# An antibody Fv at the helix and loop edge of a bacterial phosphatase

Just beyond the end of a helix, a leucine offers a binder both a hydrophobic side chain and a backbone available for hydrogen bonding. It belongs to our target, a bacterial protein of the low molecular weight phosphatase family. All structures and binding outcomes here are computed predictions, and none comes from an assay.

Target: MKIAFISTKNAVRSIMAEAVAKKISRLALLTPEIYSAGVEPAQEVWEEVIALLKEKGYPAENLRPKGVDSIPYDQVDVLITLSPEARDRCPYSEGHMRREHWVLEEPSSMKREELSRLLEQIENLVRNLFKIS

Starting Fv: VH: QVQLQESGPGLVKPSETLSLTCTVSGGSLSDYSLTWIRQPPGKGLEWIGYILPGIGAKYNPSLKSRVTISVDTSKSQFSLKLSSVTAADTAVYYCATLSYTQYTTRGGLYVWGHGTTVTVSS VL: DIQMTQSPSSVSASVGDRVTITCRASQGSYSYLAWYQQKPGKAPKLLIYAASTLQSGVPSRFSGSGSGTDFTLTISSLQPEDFATYYCQQAYGGRYTFGQGTKVEIK

Modelled complex:
């Protein structure tokens, strides 16, 4: 099963979702292929996001912003959009068995505490995606 | 390295609730899948369930209606409750862990407690 | 549900013998297959994980092979400390299932 998390910049929201989904699926003995991308990818993942993910014990190595063209977009089974721009700009594909939109605050002025709450929100959404509870 | 120790009553009356605790030392509970496994006398191993702290739990479908696994992070413990027990629930009960960061073994359980025997008898 | 069937249920062998234990999954396990050794009164000890990877500290006479639904544990030259019960275990699909065990006894 291929799952993709798409946001605008692939620097905060979809990066967090990728890292959380990788850890949770491994601990739950699930084997999805996890991807993330941006419709307008940034140059770098936020340093504060990397630091927060490491502090919380999530995988943070090799997380980089990338465009939709760098992932197997048309072969993704589950597409999750994390920003209004991603929701509006991601084309429908016949391969997408499930498509969802998660309403998440844009991080443009978030400080560490707000990023931590965003991560917690994403943890809850990912847990529900894997039906853990 | 993480170490595990089971504790709880060795004798439980039929129809009552079996309650066990596993004490975890040498690691943060949030880095582990925290697992319960049992072994009836002279028989094989049976998976009961696991919990991902702060995330959720998964149970053996054959036991799901009677089992609850919980975590107490302040005490570095996780617990098993099995309701409405019968003689068939007599077994050695083990706790075990799977680490994401150090022991990603595709479900291979490296760290086990010593086991505690629970007998269900009137 | 995936079921695990081990064979044989027991084997009587001498020190130095080659012992082979097989494990069949009812569905593919995708290398989510482990082997354990258990001695009386002790917790199981992980020998092999990911079907063929030897756990640290386990002697090289132990080896695992197989893929898909059929898996094998081999002890190339049985030692006195190897008399025990052996279990296979799968974990694919987010559930653990153990085989019923194989007892290795001294002849």
């Amino acid at each position: 099963m291929k799952i993709a998390f798409i946001s605008t910049k692939n620097a905060v929201r979809s990066i967090m979702a990728e890292a959380v989904a990788k850890k949770i699926s491994r601990l739950a003995l699930l084997t999805p292929e996890i991807y993330s991308a941006g419709v307008e990818p940034a140059q770098e993942v936020w340093e504060e996001v990397i630091a927060l993910l490491k502090e919380k014990g999530y995988p943070a190595e090799n997380l980089r912003p990338k465009g939709v063209d760098s992932i197997p977009y048309d072969q993704v089974d589950v597409l999750i959009t994390l920003s209004p721009e991603a929701r509006d700009r991601c084309p429908y594909s016949e391969g997408h068995m499930r498509r969802e939109h998660w309403v998440l605050e844009e991080p443009s002025s978030m400080k560490r505490e707000e990023l931590s709450r965003l991560l917690e929100q994403i943890e809850n959404l990912v847990r529900n995606l894997f039906k853990i509870s | 390295q993480v170490q595990l120790q089971e504790s709880g009553p060795g004798l439980v009356k039929p129809s009552e609730t079996l309650s066990l605790t596993c004490t975890v030392s040498g690691g943060s509970l949030s880095d582990y899948s925290l697992t319960w496994i049992r072994q009836p006398p002279g028989k094989g191993l049976e998976w009961i369930g696991y919990i991902l702290p702060g995330i959720g739990a998964k149970y053996n479908p054959s036991l799901k209606s009677r089992v609850t696994i919980s975590v107490d992070t302040s005490k570095s413990q996780f617990s098993l409750k099995l309701s409405s027990v019968t003689a068939a629930d007599t077994a050695v009960y083990y706790c075990a862990t799977l680490s994401y960061t150090q022991y990603t073994t595709r479900g291979g359980l490296y760290v086990w407690g010593h086991g505690t025997t629970v007998t269900v008898s009137s | 549900d995936i079921q695990m069937t081990q064979s044989p249920s027991s084997v009587s062998a001498s020190v130095g013998d080659r012992v082979t234990i097989t494990c069949r999954a009812s569905q593919g396990s995708y290398s989510y297959l482990a082997w354990y050794q258990q001695k009386p009164g002790k917790a199981p000890k992980l020998l092999i994980y990911a079907a063929s990877t030897l756990q640290s500290g386990v002697p090289s006479r132990f080896s695992g092979s197989g893929s898909g639904t059929d898996f094998t544990l081999t002890i190339s030259s049985l030692q006195p400390e190897d008399f025990a019960t052996y279990y296979c275990q799968q974990a694919y699909g987010g559930r653990y299932t153990f085989g019923q065990g194989t007892k290795v006894e001294i002849k």

Numbering runs sequentially along each chain. Antibody residues are marked VH or VL, and unmarked residues belong to the target. The site includes helical Lys23, Ile24, Arg26, Leu27, Ala28 and Arg127, together with loops bearing Leu29, Thr31, Pro59, Glu61 and Ile132. Each round changes the parent, the best design so far.

## Round 1: lysine in place of VH Tyr100

VH Tyr100, in CDR-H3, packs against Lys23, Arg26, Leu27 and Pro59. The lysine variant is predicted to be a much weaker binder than the parent.

No reliable pose emerges. Lysine probably fails twice over, giving up a broad ring and bringing positive charge toward two basic residues.

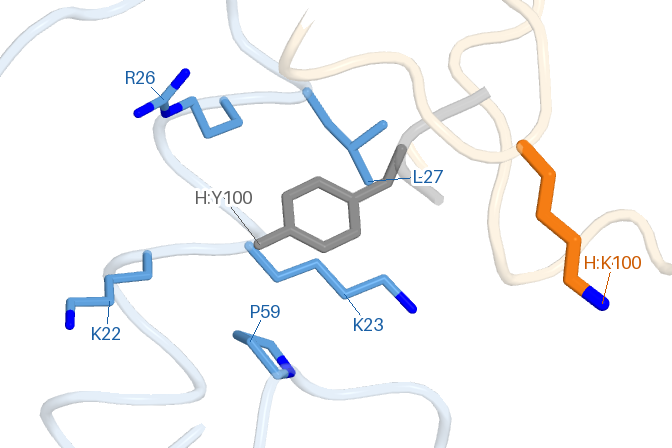
Lysine in place of VH Tyr100, overlaid on the parent's pose near Lys23, Arg26, Leu27 and Pro59, with the old side chain gray, the new orange and the target blue. These views use one predicted model apiece and draw its polar contacts as dashes; the text counts only contacts that most of the models share.

## Round 2: glutamine in place of VH Leu52, aspartate in place of VL Gly93

VH Leu52, in CDR-H2, rests on Leu27 and Ala28, while VL Gly93, in CDR-L3, grazes Leu29 and Leu30. The computed verdict on the pair is strongly unfavorable.

The model cannot place this variant with confidence. Both changes put polar groups beside hydrophobic residues, a plausible cost, but their shares cannot be separated.

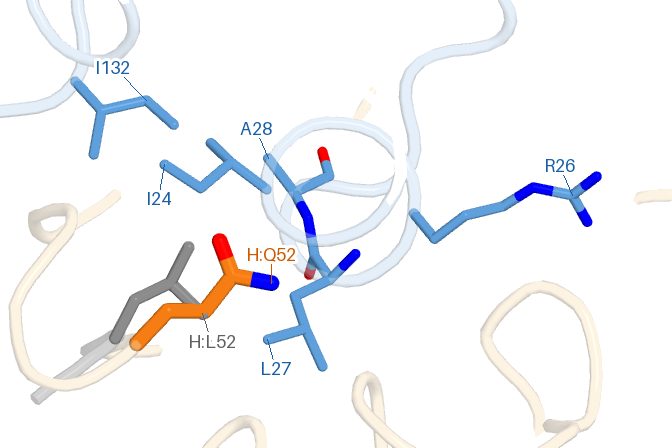
Glutamine in place of VH Leu52, overlaid on the parent's pose near Ile24, Leu27 and Ala28.

## Round 3: asparagine in place of VH Tyr32

VH Tyr32, in CDR-H1, only brushes Leu27. Against this target, asparagine makes for a better predicted binder, and the variant becomes the parent.

Asparagine touches Leu27 just as lightly, so the contacts do not explain the gain.

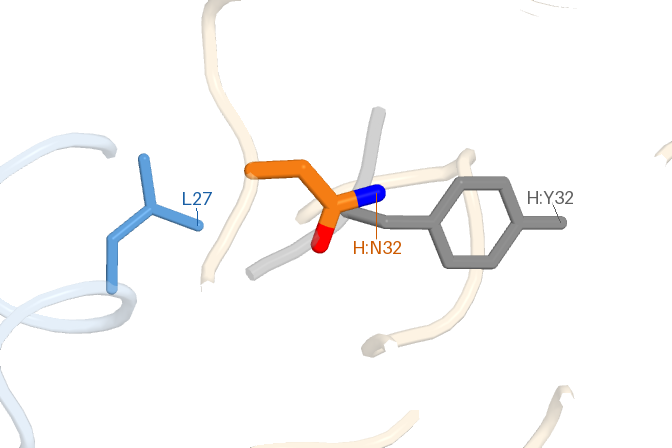
Asparagine in place of VH Tyr32, beside Leu27.

## Round 4: alanine in place of VH Ile55

VH Ile55, in CDR-H2, packs against Ile24, Arg127, Lys131 and Ile132, and shares a backbone hydrogen bond with Ile132. On this prediction, alanine would make binding far weaker.

The backbone bond survives, but the side-chain packing disappears. New contacts from VH Ser33 to Leu27 and VH Tyr50 to Ile132 do not compensate. A methyl group seems too small for this largely hydrophobic patch.

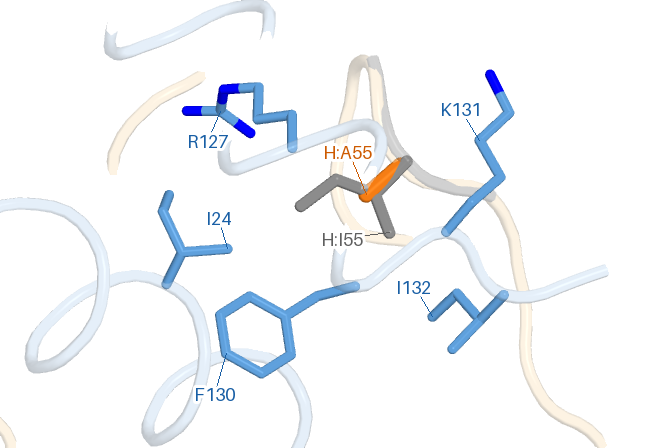
Alanine in place of VH Ile55, near Ile24, Arg127, Lys131 and Ile132.

## Round 5: tyrosine in place of VH Gln102

VH Gln102, in CDR-H3, lies against Tyr58 and Pro59. The tyrosine variant is expected to bind far less tightly than the parent.

Tyrosine keeps Pro59 and hydrogen bonds through its backbone to Arg26, but loses Tyr58. The rigid ring may fit this loop poorly, although the contacts hardly account for so large a drop.

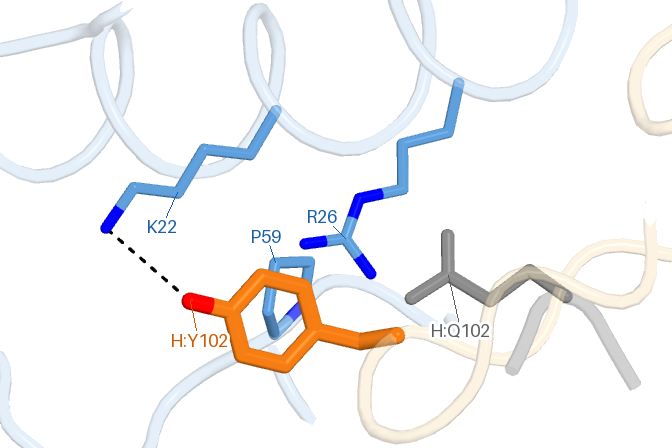
Tyrosine in place of VH Gln102, with the parent overlaid on the new pose near Lys22, Arg26 and Pro59.

## Round 6: tryptophan in place of VL Gly93

VL Gly93 makes only glancing contact with Leu29 and Leu30. With tryptophan, the Fv is predicted to be a much weaker binder.

No dependable pose is found. The large indole may crowd the target loop or disturb CDR-L3, whose neighboring VL Gly94 hydrogen bonds to the Leu29 backbone.

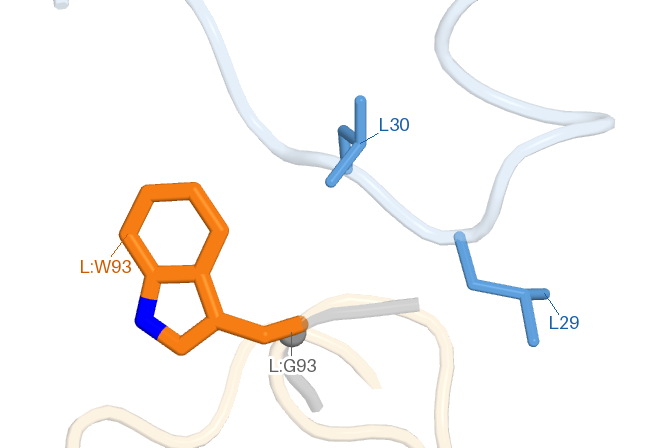
Tryptophan in place of VL Gly93, overlaid on the parent's pose beside Leu29 and Leu30.

## Round 7: asparagine in place of VL Tyr32

VL Tyr32, in CDR-L1, packs against Arg26, Leu29 and Thr31. The computed effect of asparagine on binding is roughly neutral, and the parent stays.

Only a faint contact with Thr31 remains. The ring apparently contributes less than its contacts suggest.

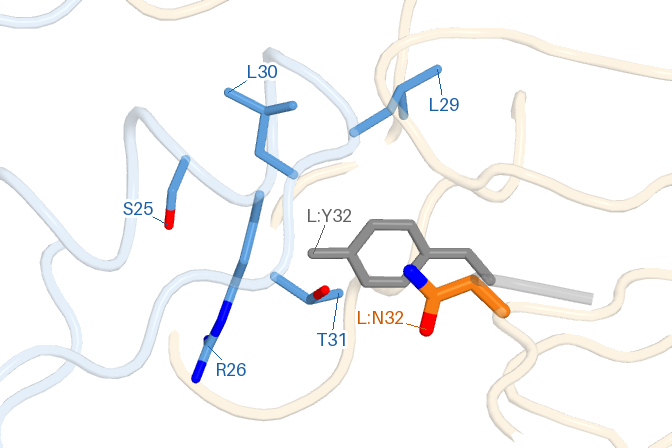
Asparagine in place of VL Tyr32, near Arg26, Leu29 and Thr31.

## Round 8: asparagine in place of VH Ser33

VH Ser33, in CDR-H1, scarcely reaches Leu27. Asparagine makes for a better binder in the model and is carried forward.

The new side chain hydrogen bonds to the Leu27 backbone. Near a helix end, carbonyls often lack partners within the helix, and the longer amide probably reaches one more readily than serine does.

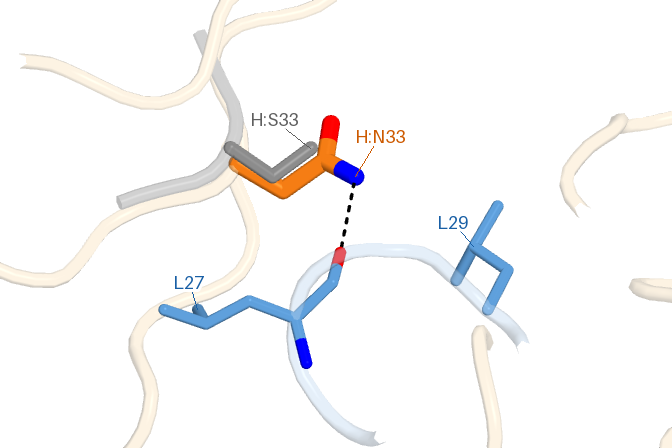
Asparagine in place of VH Ser33, near Leu27 and Leu29.

## Round 9: isoleucine in place of VL Gly93

VL Gly93 still sits at the fringe of Leu29 and Leu30. On this prediction, isoleucine would leave binding about the same, so glycine is retained.

Isoleucine also just skims both leucines. Elsewhere, VH Leu98 gains packing on Leu27 and VL Tyr32 on Leu29, while VH Tyr100 loses Lys23 and Leu27, and VH Arg106 approaches the like-charged Arg26. These shifts may cancel. Glycine is evidently not essential, which suggests that tryptophan's problem is its bulk or shape.

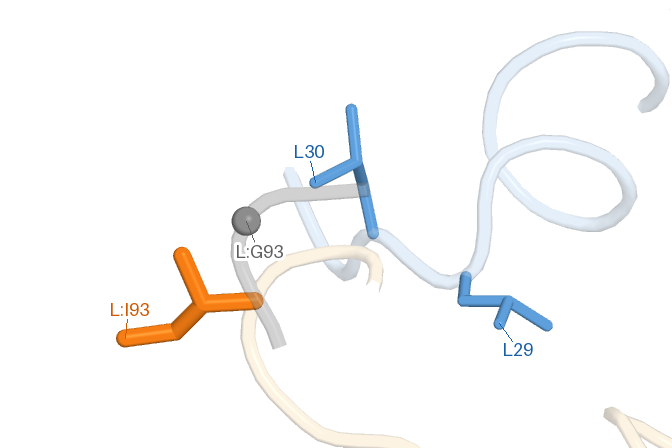
Isoleucine in place of VL Gly93, beside Leu29 and Leu30.

## Round 10: phenylalanine in place of VH Leu98, leucine in place of VH Gly107

Both positions lie in CDR-H3, where VH Leu98 lightly touches Leu27 and Leu29, and VH Gly107 grazes Leu29. The double variant is predicted to bind more tightly and becomes the parent.

VH Phe98 packs against both leucines, and VH Leu107 against Arg26 and Leu29. VH Tyr100 also gains packing on Pro59, and VH Gln102 on Glu61. Larger hydrophobic side chains likely fill space around Leu29, though neither change can be credited alone.

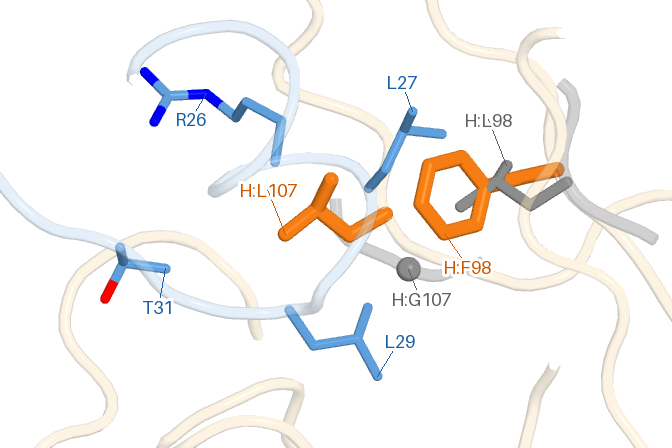
Phenylalanine in place of VH Leu98 and leucine in place of VH Gly107, near Arg26, Leu27 and Leu29.

## Round 11: arginine in place of VH Gly56

VH Gly56, in CDR-H2, sits at the margin of Ile132 and Ser133. The arginine variant is predicted to be a far weaker binder than the parent.

Arginine hydrogen bonds to the backbone of Phe130 and Lys131, but the pose shifts. Despite some new contacts elsewhere, VH Tyr50 loses its bond to the Ala28 backbone and its packing on Leu29, and VH Gln102 leaves Glu61. Accommodating the long side chain seems to cost central contacts.

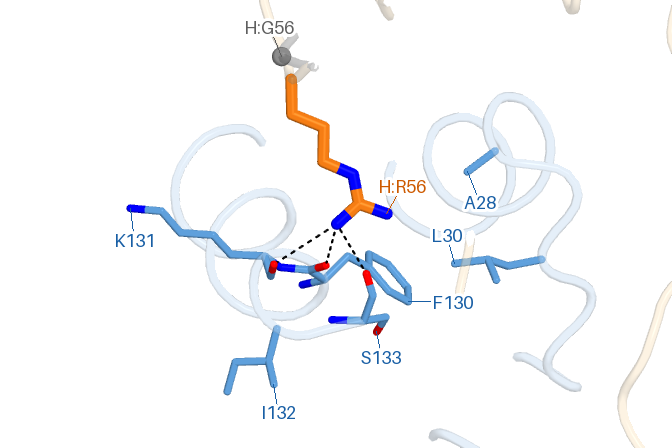
Arginine in place of VH Gly56, near Phe130, Lys131, Ile132 and Ser133.

## Round 12: leucine in place of VL Arg95

VL Arg95, in CDR-L3, has only a marginal contact with Leu29. The computed verdict on leucine is unfavorable.

Leucine makes no consistent target contact. VH Tyr50 again loses Ala28 and Leu29, and VH Leu52 loses Ala28, although VH Lys58, VL Tyr32 and VL Tyr96 gain contacts. The arginine may help indirectly by positioning neighboring loops.

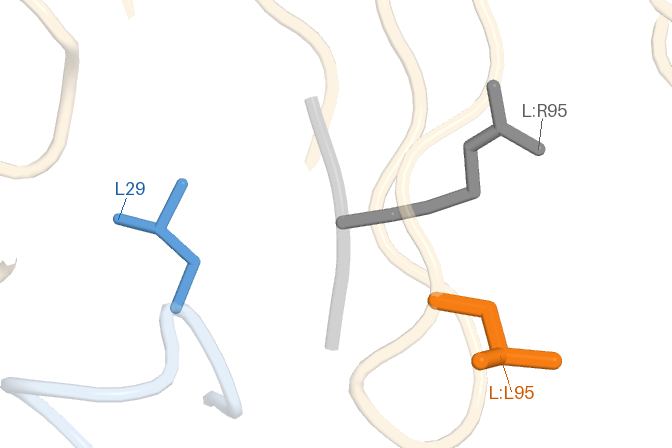
Leucine in place of VL Arg95, near Leu29.

## Round 13: valine in place of VL Ala91

In the parent, VL Ala91 of CDR-L3 brushes Leu29 and Thr31. Valine makes for an essentially unchanged binder in the model and is not adopted.

It does pack against Leu29, but that already well-covered leucine may have little more to offer.

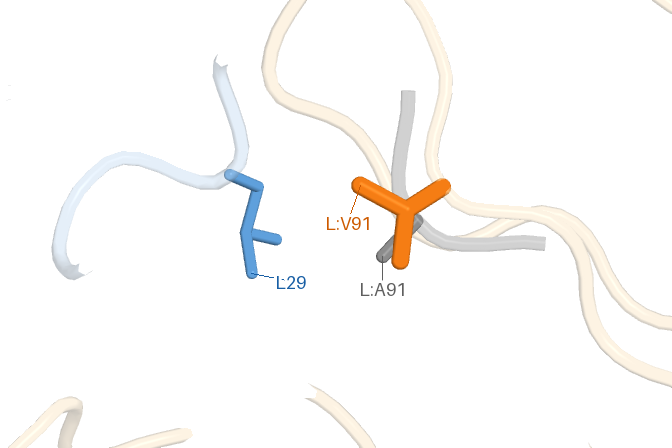
Valine in place of VL Ala91, beside Leu29.

## Round 14: leucine in place of VH Gly54, serine in place of VH Phe98

VH Gly54, in CDR-H2, grazes Arg127, while VH Phe98 packs against Leu27 and Leu29. On this prediction, the two changes would make binding far weaker.

VH Leu54 finds no lasting contact, and VH Ser98 scarcely reaches either leucine. The pose shifts, VH Asp31 loses packing on Lys23, and VH Tyr50 loses its Ala28 bond and Leu29 packing. Removing the ring is a plausible cause, but replacing the glycine may also distort CDR-H2.

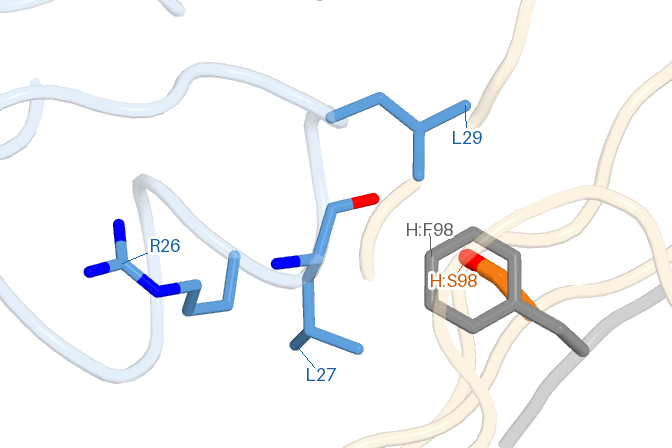
Serine in place of VH Phe98, near Arg26, Leu27 and Leu29.

## Round 15: phenylalanine in place of VH Leu107

VH Leu107 packs against Arg26 and Leu29. The phenylalanine variant is expected to bind less tightly than the parent.

The ring keeps Arg26 but loses Leu29, and VH Gln102 loses Glu61. A branched aliphatic side chain appears to fit here better than a flat ring.

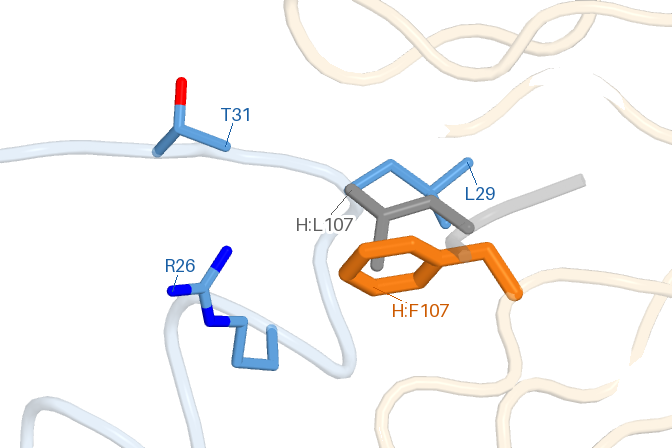
Phenylalanine in place of VH Leu107, near Arg26, Leu29 and Thr31.

## The resulting design

The best design is the round 10 variant, carrying VH Asn32, Asn33, Phe98 and Leu107. It is predicted to bind far better than the starting Fv, with a confidently modelled interface.

Final Fv: VH: QVQLQESGPGLVKPSETLSLTCTVSGGSLSDNNLTWIRQPPGKGLEWIGYILPGIGAKYNPSLKSRVTISVDTSKSQFSLKLSSVTAADTAVYYCATFSYTQYTTRLGLYVWGHGTTVTVSS VL: DIQMTQSPSSVSASVGDRVTITCRASQGSYSYLAWYQQKPGKAPKLLIYAASTLQSGVPSRFSGSGSGTDFTLTISSLQPEDFATYYCQQAYGGRYTFGQGTKVEIK

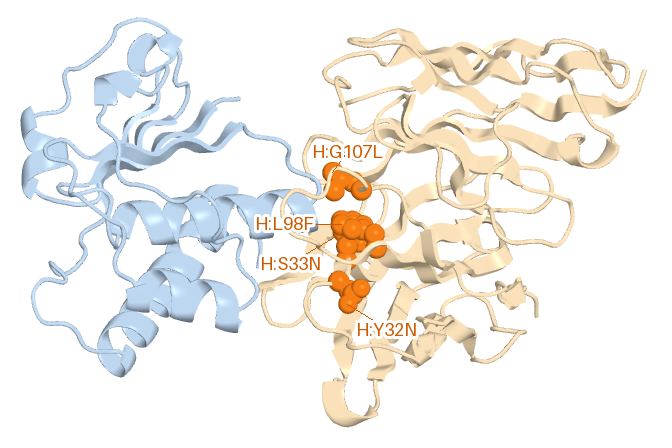
The final complex, with the target pale blue, the Fv pale orange and the changed side chains as orange spheres.

## What this target wants from a binder

The predictions favor hydrophobic cover over Leu27, Ala28 and Leu29, supplied by VH Leu52, Phe98 and Leu107 and by VL Tyr96. On either side, they favor an aromatic ring at VH 100, across Lys23, Arg26, Leu27 and Pro59, and a substantial aliphatic side chain at VH 55, against Ile24, Arg127 and Ile132.

The modelled interface also pairs the backbone of that central stretch: VH Asn33 bonds to Leu27, VH Tyr50 to Ala28 and VL Gly94 to Leu29. At the edges, VH Asp31 forms a salt bridge with Lys23, and VH Tyr103 bonds to the Glu61 backbone. Asparagine is preferred to tyrosine at VH 32 for reasons that remain unclear, while VL 32 and VL 91 tolerate the changes tried.

The predictions argue against lysine at VH 100, alanine at VH 55, arginine at VH 56, leucine at VL 95, and the aromatic rings tried at VH 102, VH 107 and VL 93. Above all, they disfavor gaining a peripheral contact at the expense of the hold on Leu27 through Leu29.